# Shaping a minibinder against MMAB

The site on corrinoid adenosyltransferase MMAB poses a mixed chemical problem. One helix displays leucines, isoleucines and a tyrosine among polar side chains, while nearby segments offer charges, prolines and exposed backbone. A binder must cover the greasy surface without stranding polar groups away from water.

Target sequence: MIFRRLLQIRQLSHFRTYSKKIENEPSPVNESASASSETFSRQGDGGASKIINGDLLPKDSQVFNAIGATEELLSYIGLAREHAHESEQQYTDKLKRIQTIIIDLSTAISKSSVSATISPTYTKELEDWIEEYSKQLPAPEQYIIPGGGVASASLHVARAICRKTERVIVPLVRQGTLDKEAQKYLNRLSDFLFTVSRIAAKHDKRAESIYIPKQDQTIQAQICIYQEKLRILLP

Starting binder, 74 residues: GDDEDAEEDARQRRVGRLALKYARFLLRQAKNLRQVDLVFRRFEAFAEVHFSERNRRRVLRKLRRAQRAARARR

Computed backbone of the complex, before any changes:
């Protein structure tokens, strides 16, 4: 019991913006305030919440929007990691490392200071992984329609959320309250998620869907018919 | 086992020959260079997903030759 509450509290201290915080009731008596349940807090019920540096901000502020976006991204990468685990994909552990870096990014957002720097080696690591995996893939198609099995599809979702998160942090970087390397990392992460979505489709033996302009649709339909005839002859 | 691997390799050789037959037919029907390249890319992607490295290399070598011939006719 105590062990679970301590771990839950420690894990949630960075992500206290996930759940709504409750403002204290009026005129506190210190002793009665200490008797509150440890499973939730009434801090934030008034539409403001505290960040790591101690400031109270409106819940719809740019800082809380950015923290919320990183929480969403973290969760969708977790979903993609579960699907990657179930299909025994080679990139599963890399997704967990990415999640730890996203937690560090959320901490930097909460500090609201460029002195909370983001290591450029994190971006370099993504670049190296992209290069490694790209060697296993044919040249990319011009326009891939998201799909290609559940593992690949979940990565396309995570990529879309990653691109949203990048857009959400742009104001913080422009204002000088967040290290520009954070935006660079998210930009490269969307490239990584795209790359491993193609690895996942290949591993699961699922064809990637390609957008075809109308002037080419007749020959594309013929290609599809013949490729289905071939696919039926394979396990 | 080894018998299953040999049977799968033989199957991929037969399917690879059929894939080349279909690809060559479609390359003759292509109206422009864009469509020639579309046929090539689609059969390249199919081979990457469904064939072993050995069968993929063999099919793609022949497919590239057919693509170049089709481009030259345009």
């Amino acid at each position: 019991m105590i062990f679970r509450r301590l771990l839950q509290i420690r894990q949630l201290s960075h992500f206290r913006t996930y759940s709504k915080k409750i403002e204290n009731e009026p005129s506190p008596v210190n002793e009665s305030a200490s008797a509150s349940s440890e499973t939730f807090s009434r801090q934030g019920d008034g539409g403001a919440s505290k960040i790591i540096n101690g400031d109270l901000l409106p819940k719809d502020s740019q800082v809380f929007n950015a923290i919320g976006a990183t929480e969403e991204l973290l969760s969708y990468i977790g979903l993609a990691r579960e699907h990657a685990h179930e299909s025994e994909q080679q990139y599963t552990d890399k997704l967990k490392r990415i999640q730890t870096i996203i937690i560090d990014l959320s901490t930097a957002i909460s500090k609201s200071s460029v002195s909370a720097t983001i290591s450029p080696t994190y971006t370099k690591e993504l670049e190296d992984w992209i290069e490694e995996y790209s060697k296993q893939l044919p040249a990319p198609e011009q326009y891939i329609i998201p799909g290609g099995g559940v593992a690949s599809a979940s990565l396309h979702v995570a990529r879309a959320i990653c691109r949203k998160t990048e857009r959400v942090i742009v104001p913080l970087v422009r204002q000088g309250t967040l290290d520009k390397e954070a935006q660079k990392y998210l930009n490269r992460l969307s490239d990584f998620l795209f790359t491993v979505s193609r690895i996942a489709a290949k591993h699961d033996k699922r064809a990637e869907s390609i957008y075809i302009p109308k002037q080419d649709q007749t020959i594309q339909a013929q290609i599809c018919i013949y490729q289905e005839k071939l696919r039926i002859l394979l396990p | 086992g080894d018998d299953e691997d040999a049977e799968e390799d033989a199957r991929q050789r037969r399917v690879g020959r059929l894939a080349l037959k279909y690809a060559r037919f479609l390359l003759r029907q292509a109206k422009n260079l864009r469509q020639v390249d579309l046929v090539f890319r689609r059969f390249e992607a199919f081979a990457e997903v469904h064939f072993s490295e050995r069968n993929r290399r063999r099919v793609l070598r022949k497919l590239r030759r057919a693509q170049r011939a089709a481009r030259a006719r345009r």

All structures and binding changes described here are computed predictions, not experimental observations. Each variant is compared with the parent, the best design so far, and its changes carry forward only if it ranks better.

## 1. F43L

On the binder's second helix, F43 rests against target Q227. With leucine there, the variant ranks far worse. It has no reliable placement on the target, so new contacts cannot be read. Leucine may lack the broad face needed to support this region.

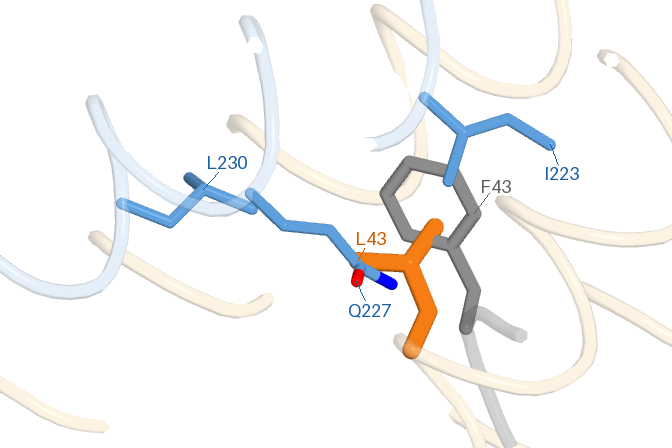
F43L overlaid on the parent's pose near target I223, Q227 and L230, with the old side chain gray, the new one orange and target residues blue. Here and below, any dashes link polar atoms that lie close in one sampled model; a bond that most other predictions lack is treated as absent in the text.

## 2. L38I

Binder L38, also in helix 2, touches target I212 and I223. Its isomer leaves predicted binding about the same, and the parent stays. I38 meets target D216 and Q220 instead, while binder R34 and E48 lose some packing. The position seems to tolerate a different aliphatic shape.

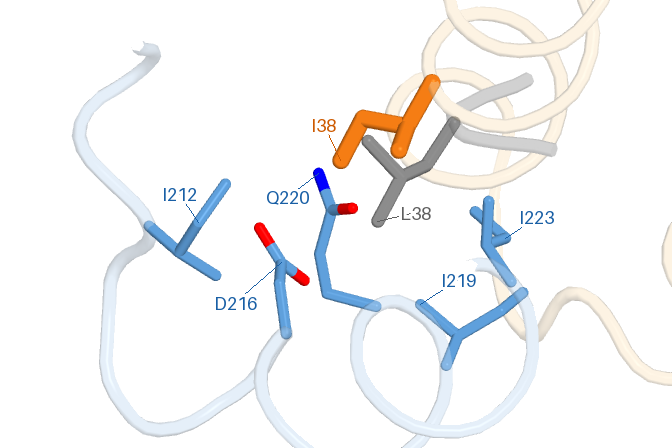
L38I among target I212, D216, Q220 and I223.

## 3. L38E, R42Y and H50F

Along helix 2, L38 contacts target I212 and I223, R42 hydrogen-bonds to target Q220 and Q227, and H50 meets target L234. The predicted effect of replacing all three is strongly negative. No dependable complex emerges. A carboxylate between isoleucines could be costly, but the changes cannot be judged separately.

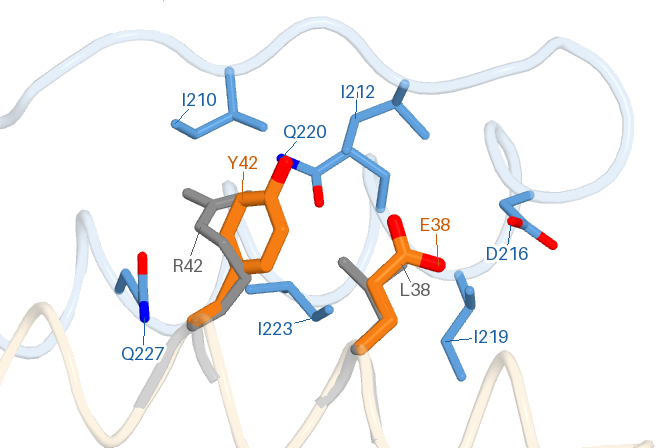
R42Y and L38E overlaid on the parent's pose near target I212, Q220, I223 and Q227.

## 4. R42L

Besides making those hydrogen bonds, binder R42 lies against target I223. Leucine here is predicted to impair binding, and the binder's placement becomes uncertain. Arginine probably suits the spot because it combines a greasy stem with a polar tip, and leucine lacks that tip.

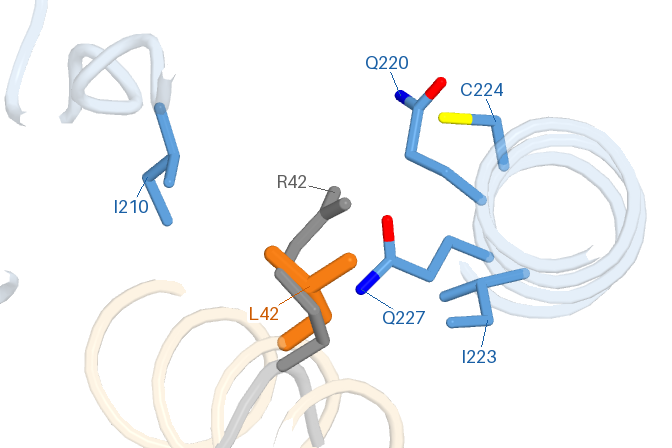
R42L near target Q220, I223 and Q227.

## 5. V15T, A19S and F46H

V15 and A19 in helix 1 and F46 in helix 2 converge on target L230, with V15 and F46 also reaching target L234. The modelled interface deteriorates with these changes, leaving no trustworthy contacts. Each adds polarity, so together they may weaken a hydrophobic cluster.

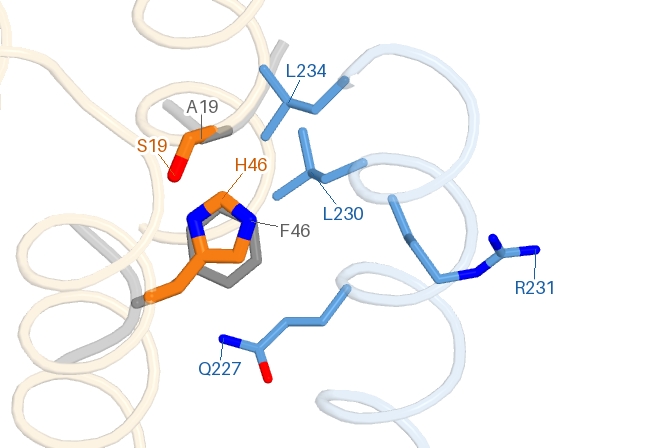
F46H and A19S beside target Q227, L230, R231 and L234.

## 6. Q12E, R41Y and A45Y

Q12 in helix 1 grazes target L234. In helix 2, R41 forms a salt bridge with target E141, while A45 has no consistent partner. This variant ranks better and becomes the parent.

Y41 lies against target Q142 and I210 and hydrogen-bonds to E208. Y45 contacts target P138, A207 and E208 and bonds to the backbone of R206. E12 makes no lasting contact, and binder E8 and R11 lose some packing. The tyrosines plausibly help by extending the interface over the target's loops, although no single change can take the credit.

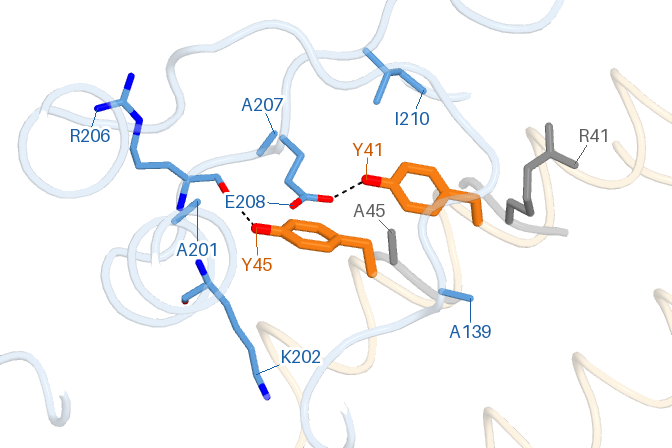
R41Y and A45Y near target R206, A207, E208 and I210.

## 7. S52N

S52 sits in a binder loop without a regular target partner. With asparagine, the predicted effect is neutral, and the change is dropped. N52 does not engage the target either, which likely explains the result.

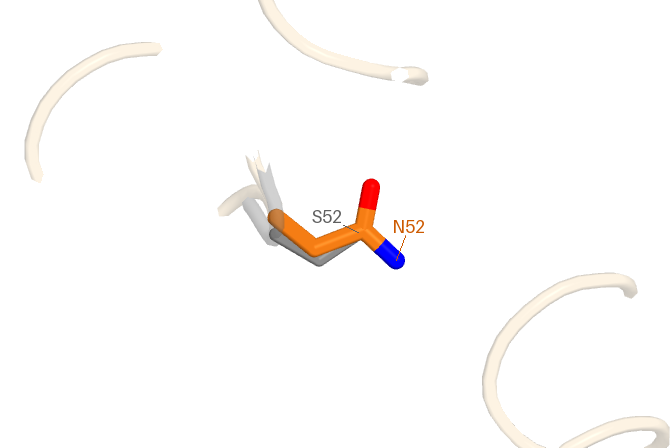
S52N, with no target residue close enough to draw.

## 8. E12H

Binder E12, in helix 1, has no persistent target contact. The histidine variant ranks about the same, so glutamate stays. H12 does reach target L234, but this peripheral contact apparently adds little.

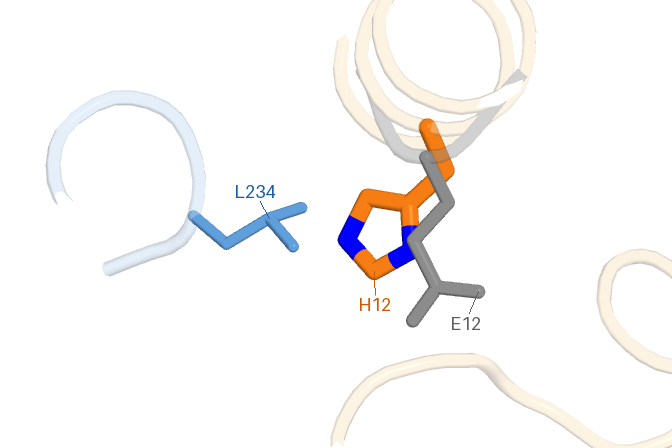
E12H beside target L234.

## 9. A19Y and V49F

A19 in helix 1 faces target L230, and V49 in helix 2 touches target K202 and K205. Enlarging both is predicted to impair binding severely. The variant finds no convincing position, perhaps because one or both rings crowd spaces suited to small side chains.

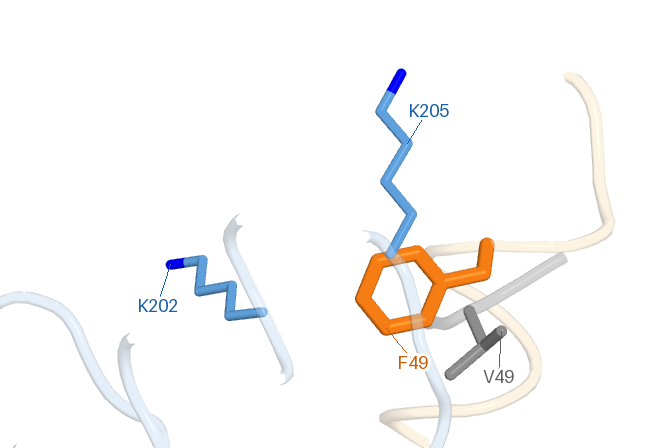
V49F near target K202 and K205.

## 10. R34K and Y41K

In helix 2, R34 forms a salt bridge with target D216, while Y41 engages target Q142, E208 and I210. With two lysines, the design ranks worse. K34 loses regular contact, K41 only brushes target A139, and binder E44 and Y45 lose loop contacts too. Positive charge alone seems insufficient to preserve the D216 pairing, though either change could drive the decline.

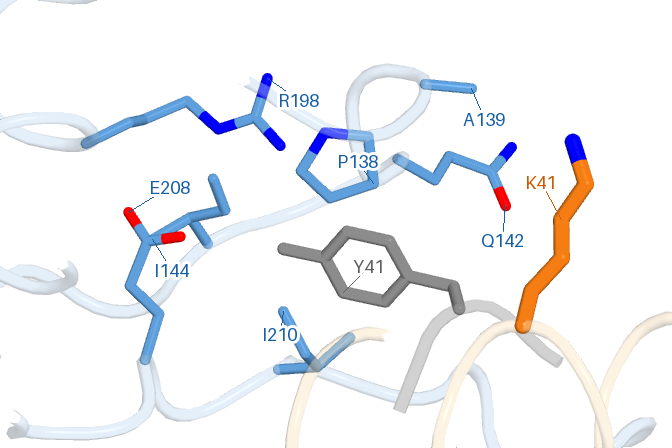
Y41K among target A139, Q142, E208 and I210.

## 11. Y22M and H50Y

Y22 in helix 1 leans on target Y226 and L230, and H50 in helix 2 touches target L234. The modelled interface improves, and both changes carry forward. M22 keeps the same partners, while Y50 adds target R231; binder Y45 loses its contact with A207. Flexible methionine may fit more comfortably, or the larger ring at 50 may cover more surface.

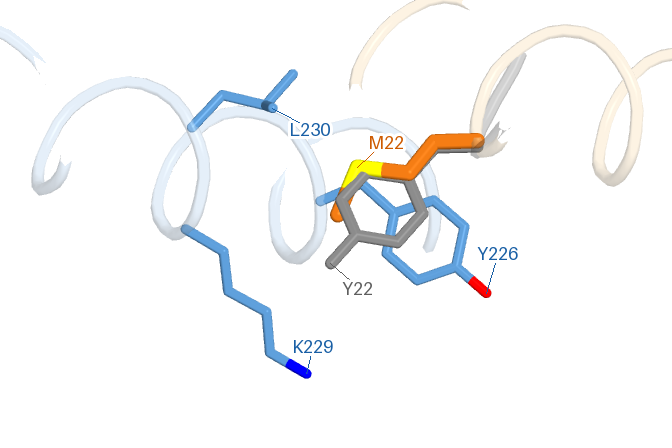
Y22M beside target Y226, K229 and L230.

## 12. D37N, L38F and E44R

On helix 2, D37 sits near the similarly charged target E141, L38 meets target I212 and I223, and E44 touches target P138. The combined predicted effect is strongly negative.

N37 removes the apparent repulsion and F38 adds target Q220, but R44 merely skims target residues 137–139. Binder Q35 and Y45 lose hydrogen bonds to the target backbone, and Y41 loses target Q142. Added bulk may shift the helix away from these partners.

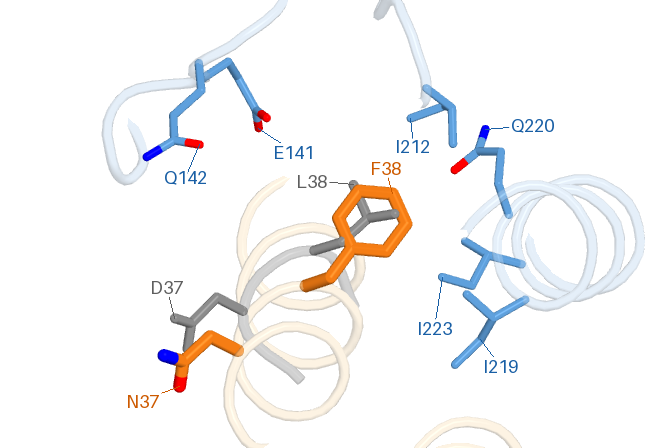
L38F and D37N near target E141, I212, Q220 and I223.

## 13. F43K

Lysine replaces the helix 2 ring that lies against target Q227. The modelled interface deteriorates sharply, and the binder cannot be placed reliably. Since leucine also fared badly, this position probably depends on phenylalanine's size and shape, beyond simple hydrophobicity.

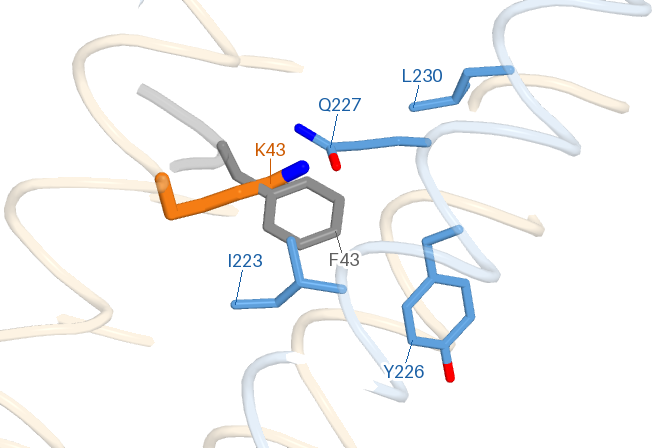
F43K near target I223, Y226, Q227 and L230.

## 14. V15D and L26V

In helix 1, V15 nestles against target L230, L233 and L234, while L26 meets target Q222, I223 and Y226. This pair of changes ranks far worse, with no credible bound arrangement. Burying aspartate among leucines is a likely penalty, and valine's shorter reach may add to it.

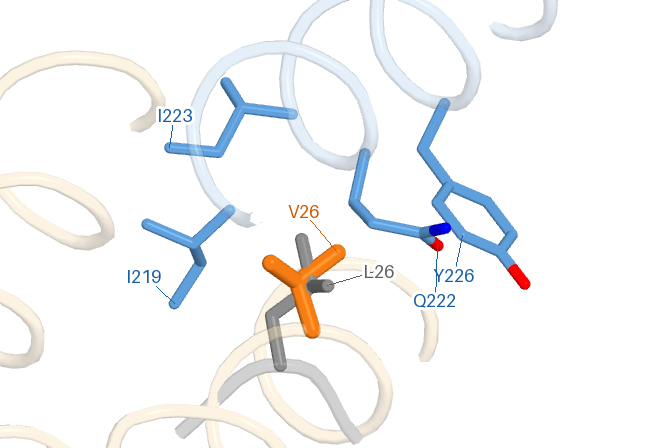
L26V beside target I219, Q222, I223 and Y226.

## 15. Y45H

In the parent's helix 2, Y45 touches target P138 and E208 and hydrogen-bonds to the backbone of K202 and R206. Histidine is predicted to impair binding. H45 only grazes target R206, and binder V49 loses target K202. This isolated change suggests that tyrosine's length and hydroxyl matter for reaching the backbone.

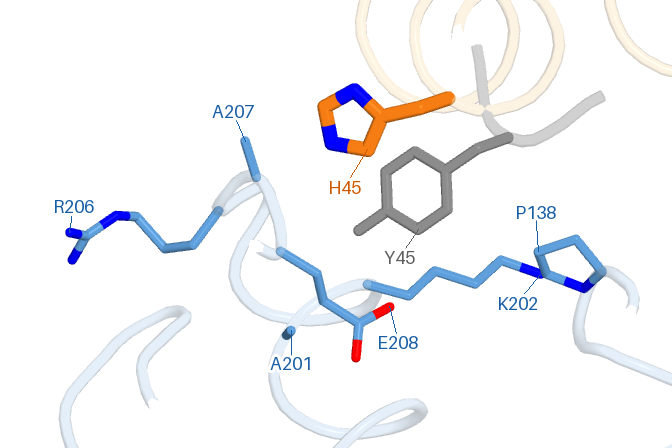
Y45H among target P138, K202, R206 and E208.

## 16. E48Y

E48 in helix 2 contacts target P138 and forms a salt bridge with K202. Tyrosine is predicted to improve binding greatly, and the change is kept.

Y48 lies along target Q136, L137 and P138. Binder Y45 regains target A207 and Y50 gains target K205. Binder D37 no longer sits close to target E141, although Y41 loses a P138 contact. A ring covering this stretch seems worth more than the salt bridge, whose charges water may already satisfy.

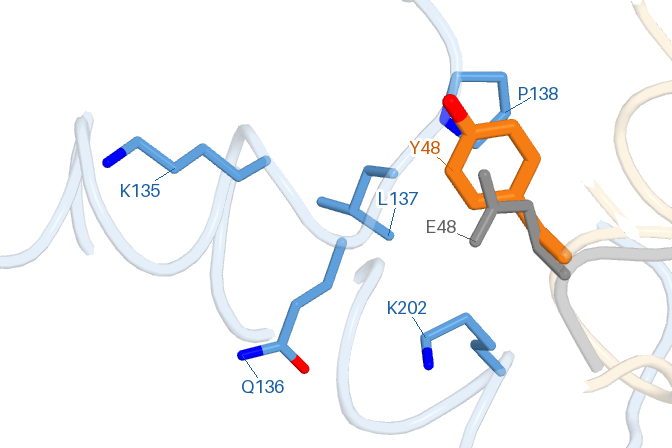
E48Y near target Q136, L137, P138 and K202.

## The resulting design

Variant 16 is the best overall and ranks far better than the start, with a confidently modelled interface. It carries Q12E, Y22M, R41Y, A45Y, E48Y and H50Y.

Final sequence: GDDEDAEEDARERRVGRLALKMARFLLRQAKNLRQVDLVFYRFEYFAYVYFSERNRRRVLRKLRRAQRAARARR

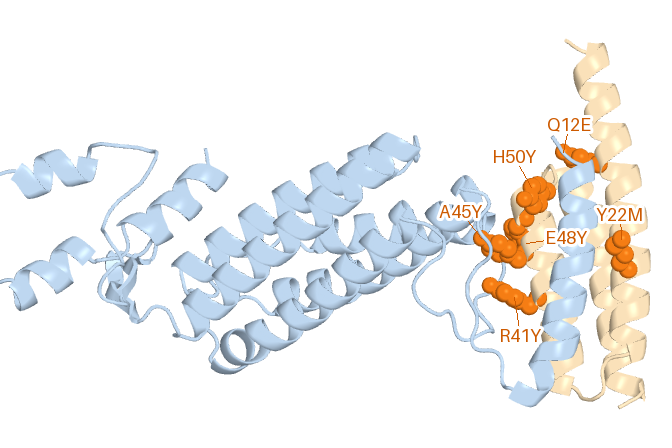
The final complex, with the target pale blue, the binder pale orange and side chains that differ from the start as orange spheres.

## What this target wants

The predictions favor a closely fitted nonpolar face against the target helix bearing I223, Y226, L230 and L234. Binder V15, A19, M22, L26, L38 and F46 supply much of it, and position 43 prefers phenylalanine to leucine or lysine. Alongside, binder R34 and R42 provide long polar side chains for target D216 and Q220.

Toward the target's loops, the predictions favor tyrosines that cover surface or reach hydrogen-bond partners. The evidence is clearest at binder positions 45 and 48; Y41 and Y50, like M22, were tested only alongside other changes.

Avoid shortening binder R42 or Y45. Combined changes also argue, less directly, against adding polarity to the hydrophobic face or placing bulky rings at positions 19, 38 and 49.